Student: The target is a Spore coat protein U domain-containing protein from Gammaproteobacteria: MKKAFIAASLLCSLFSISVHAGTAIIPTYHVWDGGGKSCFKISNVSASSAVVSVKMFDRTGEAYSGKLASTYIISSLDTPFTLEPRRTAFFCMTSGGNDSPGYGVIEGQPSDASQGQISLVASGYYGNNTPNYAQAFSIVINGGMPF

The starting binder is an antibody Fv: VH: QVQLQESGAELVRPGASVKLSCKASGYTLTSRQVNWVKQRPGQGLEWIGNINTNNGNTNYNQKFKDKATLTVDKSSNTAYIQLSSPTSEDSAVYYCTRMESFRTYWGQGTTLTVSA VL: DIQLTQSPALMSASPGEKVTMTCSASSSVTLLYWYQQKPRSSPKPWIYLASRLFSGVPARFSGSGSGTSYSLTISSMEAEDAATYYCQQLENDILTFGGGTKLELK

Co-folded model of the target and the binder:
């Protein structure tokens, strides 16, 4: 039911009573002064239009205070955006994250309750091109599984 | 239970700068965006702008860019709107509103009266 | 910028009548909300994401639509439903409100 589901969401748990899309955890992001950054994509792999929001938290538990770059479809954190079928939202996290790493939360729902379920897939990467060598690694979200 | 507490009604003279406040109480929202909305007597709702309470970033409706200044006190989680050089056109109810999990929450509104 | 046009600006209905009002957008939108406002009161969140009722909203209310055309329907008018209804959209951090539909009890 709505209250139990809301409480589970606030307790960072998910259950499966309704046909609504769930929540996925972005397990890490990294932003360093000096060039390292994390970028993320969220794809709607269903036939139904979705509304999506993304929250990011630094290591102290405060909302990420840095700016986004290279945005597509998503314009800011914490504000919902529409993600149509087969489309992909993309953004990078850049400077201002002195308290990285941290984590994030992706929340999605169908745009209209009368539509079928949505299905989202998300992934990310970290890239660092320091003068002495470059580093990159993948950030797996929800085990690579749809949510 | 989320409640947005806005400051009390204000009566000001033309030109006297005024600052209205909006504070979340009883429950801390994870969203950091606060939107401000104006409603003149008998008129509709008009978006003024928003501010991120964590980093102070703002977006303004172009109509209000020279009239309104949005600020935030992060330590008290309080957002402010300051109106410069108020005129009778600024007499209105000013609402703050926030969003969490696709739902919106509204303050009770602050009535501003600018009298000659 | 997206403009929302609500129709009709003013309407009345007798108790028990079905009421339908519309909100038309100048371009496609999806984050569409409805508010109920009574005199001397703040707008009350009524419908979110086009069709989902806020807590406490009577089941006689419904919302529908997509793209550029949205509607709010009251299946059977009651006296307490007399109010002004506003639609609102959100895109790229910008909020836009419709001009409102005033619903009066006949």
């Amino acid at each position: 039911m709505k209250k139990a589901f809301i409480a589970a969401s606030l307790l960072c748990s998910l259950f499966s009573i309704s046909v609504h899309a769930g929540t996925a955890i972005i397990p890490t992001y990294h932003v360093w002064d000096g060039g390292g950054k994390s970028c993320f994509k969220i794809s709607n792999v269903s036939a139904s239009s979705a509304v999506v929001s993304v929250k990011m938290f630094d290591r102290t538990g405060e909302a990420y205070s840095g700016k986004l770059a290279s945005t597509y479809i998503i314009s800011s954190l914490d504000t919902p955006f529409t993600l149509e079928p087969r489309r992909t939202a993309f953004f990078c996290m850049t400077s201002g994250g002195n308290d990285s790493p941290g984590y994030g939360v992706i929340e999605g729902q169908p745009s209209d309750a009368s539509q079928g379920q949505i299905s989202l897939v998300a992934s990310g990467y970290y890239g660092n091109n320091t003068p002495n060598y470059a580093q990159a690694f993948s950030i797996v979200i929800n085990g690579g599984m749809p949510f | 239970q989320v409640q947005l507490q806005e400051s009390g009604a204000e009566l000001v003279r033309p030109g006297a700068s005024v600052k209205l406040s909006c504070k979340a109480s009883g429950y801390t929202l994870t969203s950091r965006q606060v939107n401000w909305v104006k409603q003149r007597p008998g008129q509709g709702l008009e978006w003024i702008g928003n501010i991120n309470t964590n980093n102070g970033n703002t977006n303004y409706n172009q109509k209000f860019k020279d009239k309104a200044t949005l600020t935030v006190d992060k330590s008290s989680n309080t957002a402010y709107i300051q109106l410069s050089s108020p005129t009778s056109e600024d007499s209105a109810v000013y609402y703050c509103t926030r969003m969490e999990s696709f739902r919106t929450y509204w303050g009770q509104g602050t009535t501003l009266t600018v009298s000659a | 910028d997206i403009q929302l046009t609500q129709s009709p600006a003013l309407m009345s209905a007798s108790p028990g009548e079905k009421v339908t009002m519309t909100c038309s957008a100048s371009s496609s939108v999806t984050l569409l909300y409805w508010y109920q406002q009574k005199p001397r009161s703040s707008p009350k969140p009524w419908i979110y994401l086009a069709s989902r009722l806020f807590s406490g909203v009577p089941a006689r209310f419904s919302g529908s639509g997509s793209g550029t055309s949205y509607s709010l329907t009251i299946s059977s008018m009651e006296a307490e439903d007399a109010a002004t209804y506003y639609c609102q959209q959100l895109e790229n951090d910008i909020l836009t409100f419709g001009g409102g539909t005033k619903l009066e009890l006949k």

Where do they meet?

Tutor: The antibody covers a nonpolar patch around target V51, P80 and F81, bordered by polar residues such as S76, T79 and E107. All structures and outcomes here are computed, with no binding measured. HC and LC mark the antibody's heavy and light chains, numbered sequentially rather than by an antibody scheme; unprefixed residues are the target's.

Student: What happens with N to Y at HC position 54, plus L to N at LC position 90?

Tutor: The pair is predicted to weaken binding. HC N54 originally hydrogen-bonds to the A63 backbone, and LC L90 rests against T79. The variant cannot be placed reliably, and neither replacement can be blamed alone.

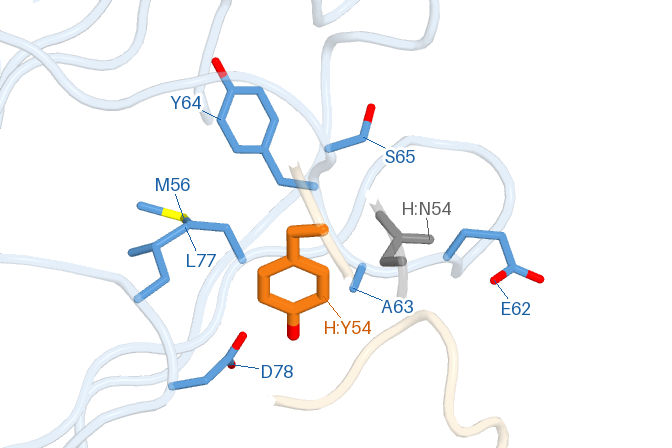
N to Y at HC position 54, overlaid on the earlier pose near A63, Y64 and S65, with the old side chain gray, the new orange and target residues blue. These views use one predicted model apiece and draw its polar contacts as dashes; a bond that most other predictions lack is treated as absent in the text.

Student: And T to Y at LC position 30?

Tutor: Predicted affinity is lower. Threonine touches and hydrogen-bonds to T82. Tyrosine may hold its hydroxyl too far out to keep that bond, though its placement is uncertain.

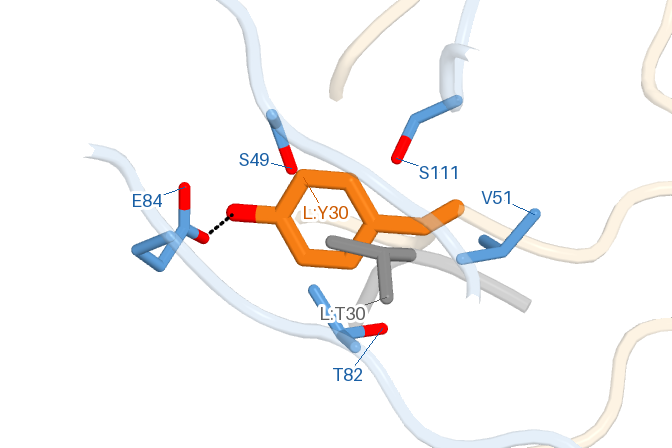
T to Y at LC position 30, near S49, T82 and S111.

Student: What about N to I at HC position 54?

Tutor: Predicted affinity is essentially unchanged, so the starting design stays. Isoleucine gives up the hydrogen bond but lies against A63 and S65, while HC R32 gains contact with D78. These changes may cancel.

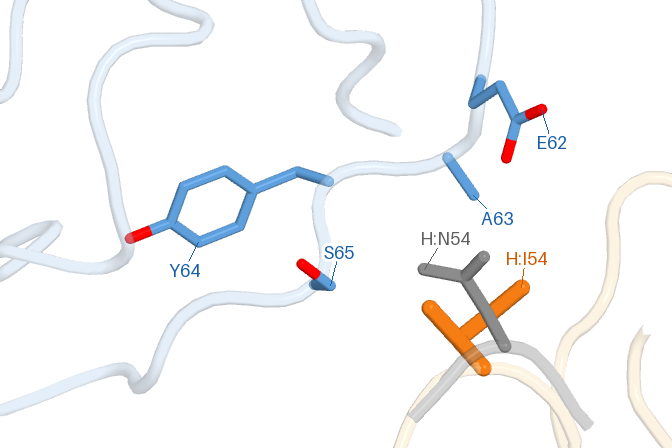
N to I at HC position 54, near A63 and S65.

Student: How about S to Q at HC position 101 with F to H at HC position 102?

Tutor: That is computed to be strongly unfavorable. HC S101 hydrogen-bonds to E107, and HC F102 nestles among V51, V52, P80, E107 and Q109. No dependable pose emerges afterward. Polar histidine may suit that patch poorly, or glutamine may be too long.

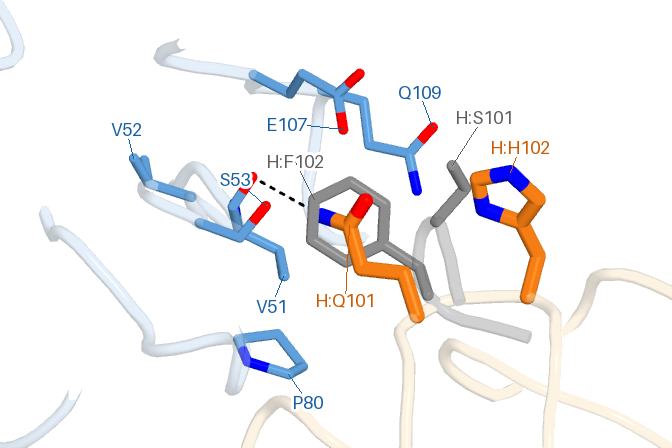
S to Q at HC position 101 and F to H at HC position 102, near V51, P80 and E107.

Student: And L to A at LC position 49 with D to E at LC position 93?

Tutor: Together they are predicted to impair binding. The new geometry is unclear, but alanine may lose leucine's contact with V51, and the longer glutamate may misalign the hydrogen bonds aspartate makes to S76 and T79.

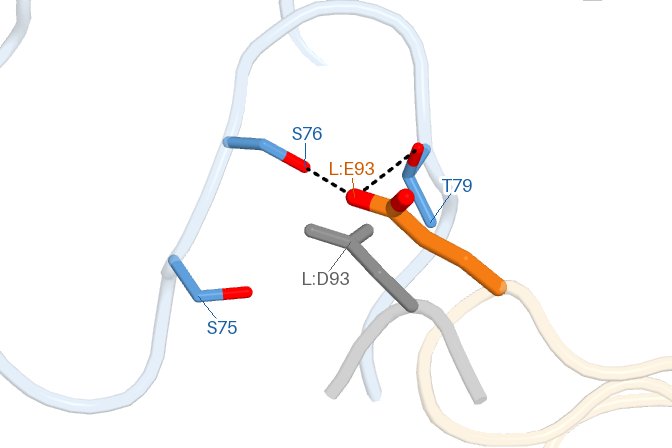
D to E at LC position 93, near S75, S76 and T79.

Student: What does D to P at LC position 93 do alone?

Tutor: Predicted affinity is far lower, and the pose is unresolved. Proline's side chain cannot hydrogen-bond to S76 or T79, and its ring may also distort the loop.

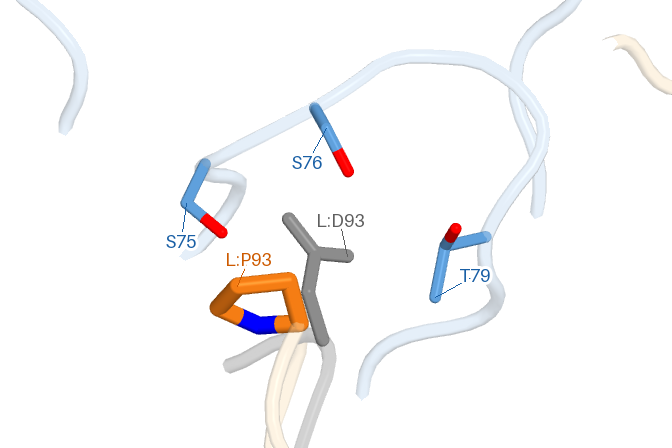
D to P at LC position 93, near S75, S76 and T79.

Student: What about T to Q at HC position 30 with R to E at HC position 32?

Tutor: This variant is computed to be unfavorable. Threonine originally touches K55, and arginine A63. Glutamate might be repelled by nearby D78, but with paired replacements and no trustworthy pose, that is conjecture.

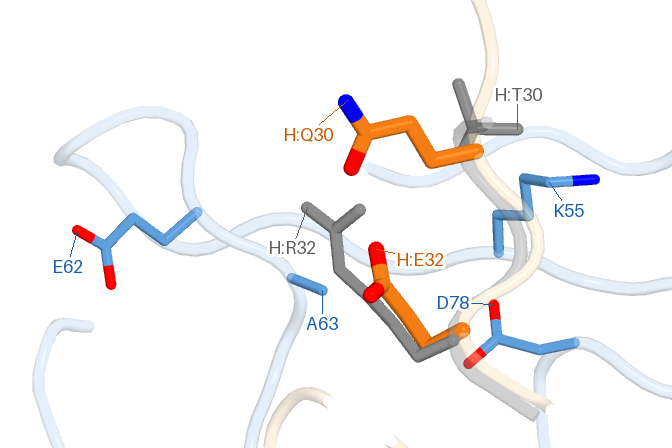
T to Q at HC position 30 and R to E at HC position 32, near K55, A63 and D78.

Student: And R to K at LC position 52?

Tutor: It is predicted to strengthen binding greatly, giving the best design so far. Arginine hydrogen-bonds to Q109 and the P110 backbone, whereas lysine keeps the charge but only grazes Q109. These contacts do not explain the gain.

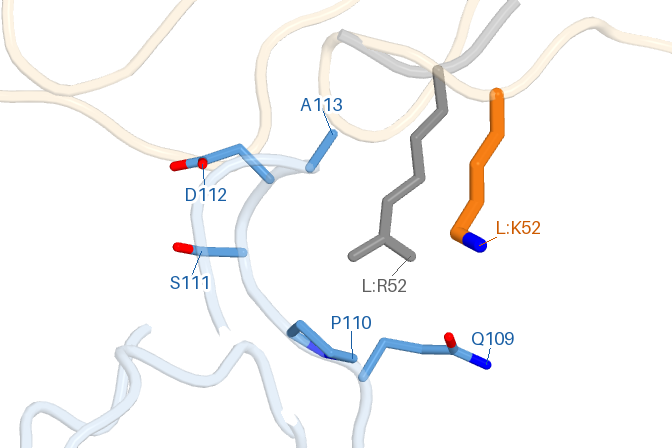
R to K at LC position 52, near Q109 and P110.

Student: Building on that, what about N to G at HC position 54?

Tutor: Predicted affinity is higher, and glycine is kept. By now asparagine only brushes A63, Y64 and S65. With glycine the antibody shifts, bringing this position just within reach of L68. HC Y27 gains a hydrogen bond to D78 and HC T28 meets A63, while HC T30 leaves K55 and F57, and HC E100 loses its salt bridge to K55. Removing the side chain may permit this new seating.

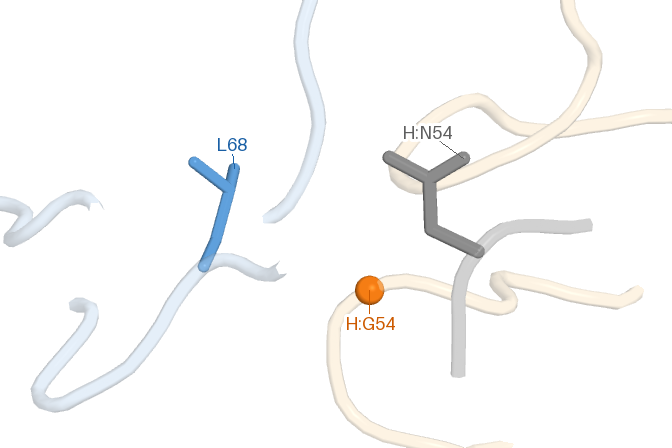
N to G at HC position 54, near L68, with the old binder overlaid on the new pose.

Student: What about R to I at HC position 98 with T to Y at LC position 30?

Tutor: The pair is predicted to improve binding, and both enter the best design so far. HC position 98 has no steady target contact before or after. Tyrosine trades threonine's hydrogen bond to T82 for broader packing across S49, T82 and S111. Elsewhere, the K55 salt bridge returns and HC N55 bonds to the S75 backbone, while hydrogen bonds to D78 and L68 and the A63 contact disappear.

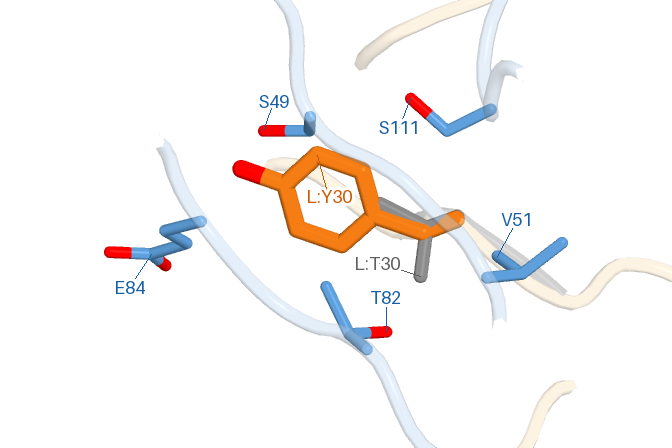
T to Y at LC position 30, near S49, T82 and S111.

Student: And N to Q at HC position 55?

Tutor: It is computed to be neutral, so asparagine stays. Both amides touch L68, and the longer glutamine hydrogen-bonds to T71 instead of the S75 backbone, apparently an even exchange.

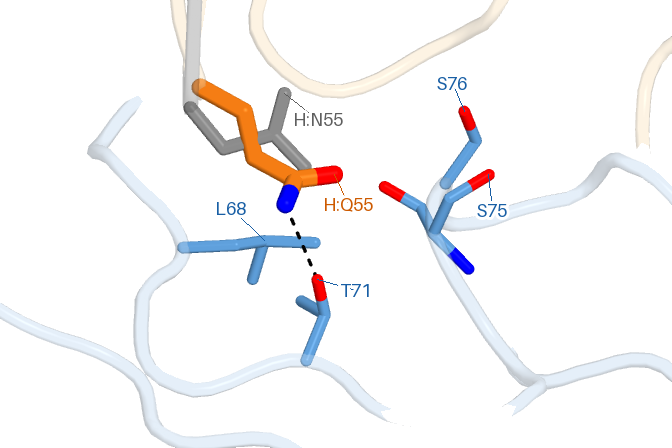
N to Q at HC position 55, near L68, T71 and S75.

Student: How does G to F at HC position 54 fare?

Tutor: It is predicted to weaken binding sharply. Glycine's backbone now hydrogen-bonds to that of L68. Phenylalanine touches L68 and T71, but this bond is lost, as is the one between HC N55 and S75. In this pose, the ring probably prevents close backbone approach.

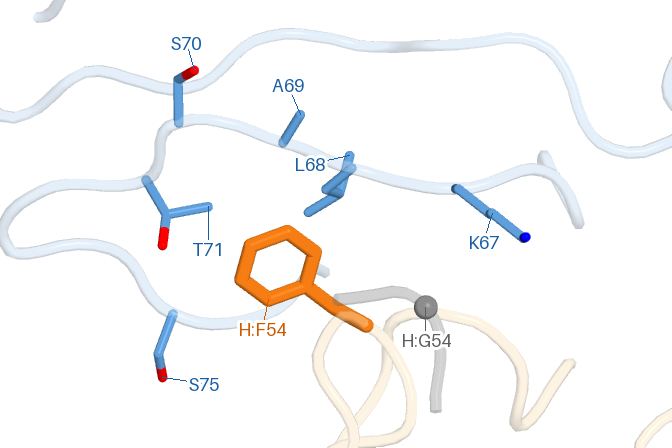
G to F at HC position 54, near L68, T71 and S75.

Student: What about going back, Y to T at LC position 30?

Tutor: Predicted affinity is about the same, and tyrosine stays. Threonine loses S49 but recovers its hydrogen bond to T82, while heavy-chain bonds around S75 and S76 rearrange. This suggests HC I98 drives the earlier paired gain, perhaps by influencing loop shape.

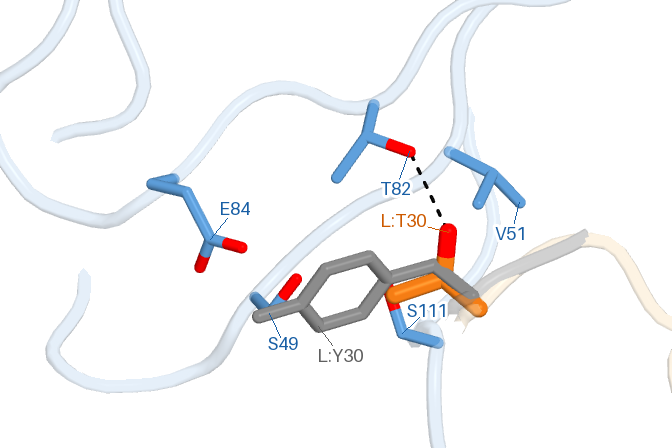
Y to T at LC position 30, near S49, T82 and S111.

Student: And T to I at HC position 28 with S to Y at HC position 101?

Tutor: That is predicted to impair binding severely. Beforehand, threonine touches S65 and serine hydrogen-bonds to K55 and E107; afterward, no reliable placement is found. Both variants enlarging HC S101 fare badly, suggesting limited room, but neither isolates that replacement.

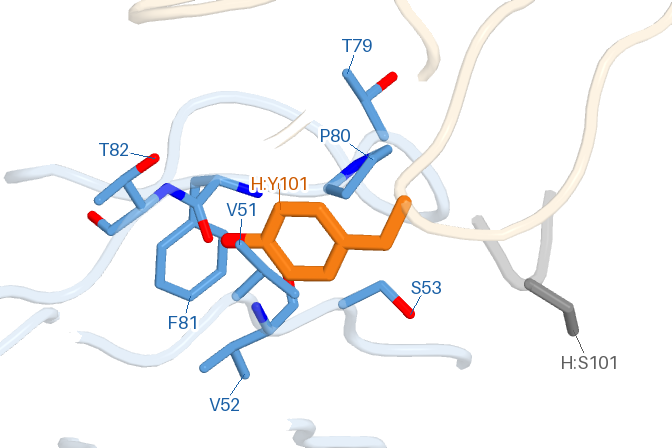
S to Y at HC position 101, overlaid on the earlier pose near V51, S53 and P80.

Student: What about N to H at HC position 52 with Y to H at LC position 30?

Tutor: Predicted affinity hardly moves, so neither is adopted. Like asparagine, HC H52 hydrogen-bonds to S75 and S76. LC H30 loses S49, still touches T82 and S111, and bonds to E84 and S111. LC K52 gains a bond to Q109 as HC N55 loses its bond to S75. These polar edges seem to accept alternative partners.

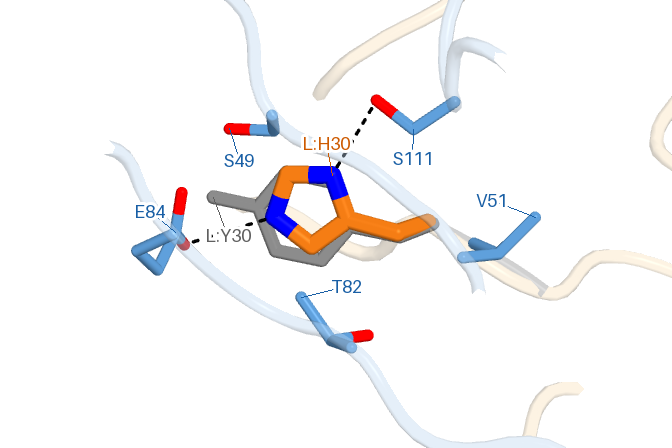
Y to H at LC position 30, near T82, E84 and S111.

Student: Which design is best overall?

Tutor: The one carrying HC G54, HC I98, LC Y30 and LC K52. Its interface is confidently modelled, and its predicted affinity is far higher than at the start: VH: QVQLQESGAELVRPGASVKLSCKASGYTLTSRQVNWVKQRPGQGLEWIGNINTGNGNTNYNQKFKDKATLTVDKSSNTAYIQLSSPTSEDSAVYYCTIMESFRTYWGQGTTLTVSA VL: DIQLTQSPALMSASPGEKVTMTCSASSSVYLLYWYQQKPRSSPKPWIYLASKLFSGVPARFSGSGSGTSYSLTISSMEAEDAATYYCQQLENDILTFGGGTKLELK

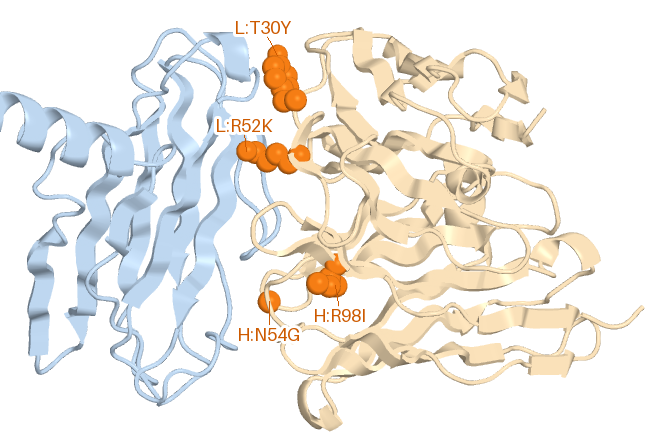
The final complex, with the target pale blue, the binder pale orange and side chains differing from the start as orange spheres.

Student: What does this target want from a binder?

Tutor: The predictions favor a hydrophobic center, with aromatic HC F102, HC M99, LC L31 and LC L90 covering the patch around V51 and P80. Around it, they favor short hydrogen-bonding side chains at HC S101 and LC D93, and complementary charges, HC R32 against D78 and HC E100 against K55. They also prefer glycine at HC position 54 and, for less clear reasons, LC K52 and probably HC I98. LC position 30 and HC positions 52 and 55 tolerate polar alternatives in the final setting. They argue against a large ring at HC position 54, proline at LC position 93 and, from paired replacements only, disturbing HC S101 or HC F102.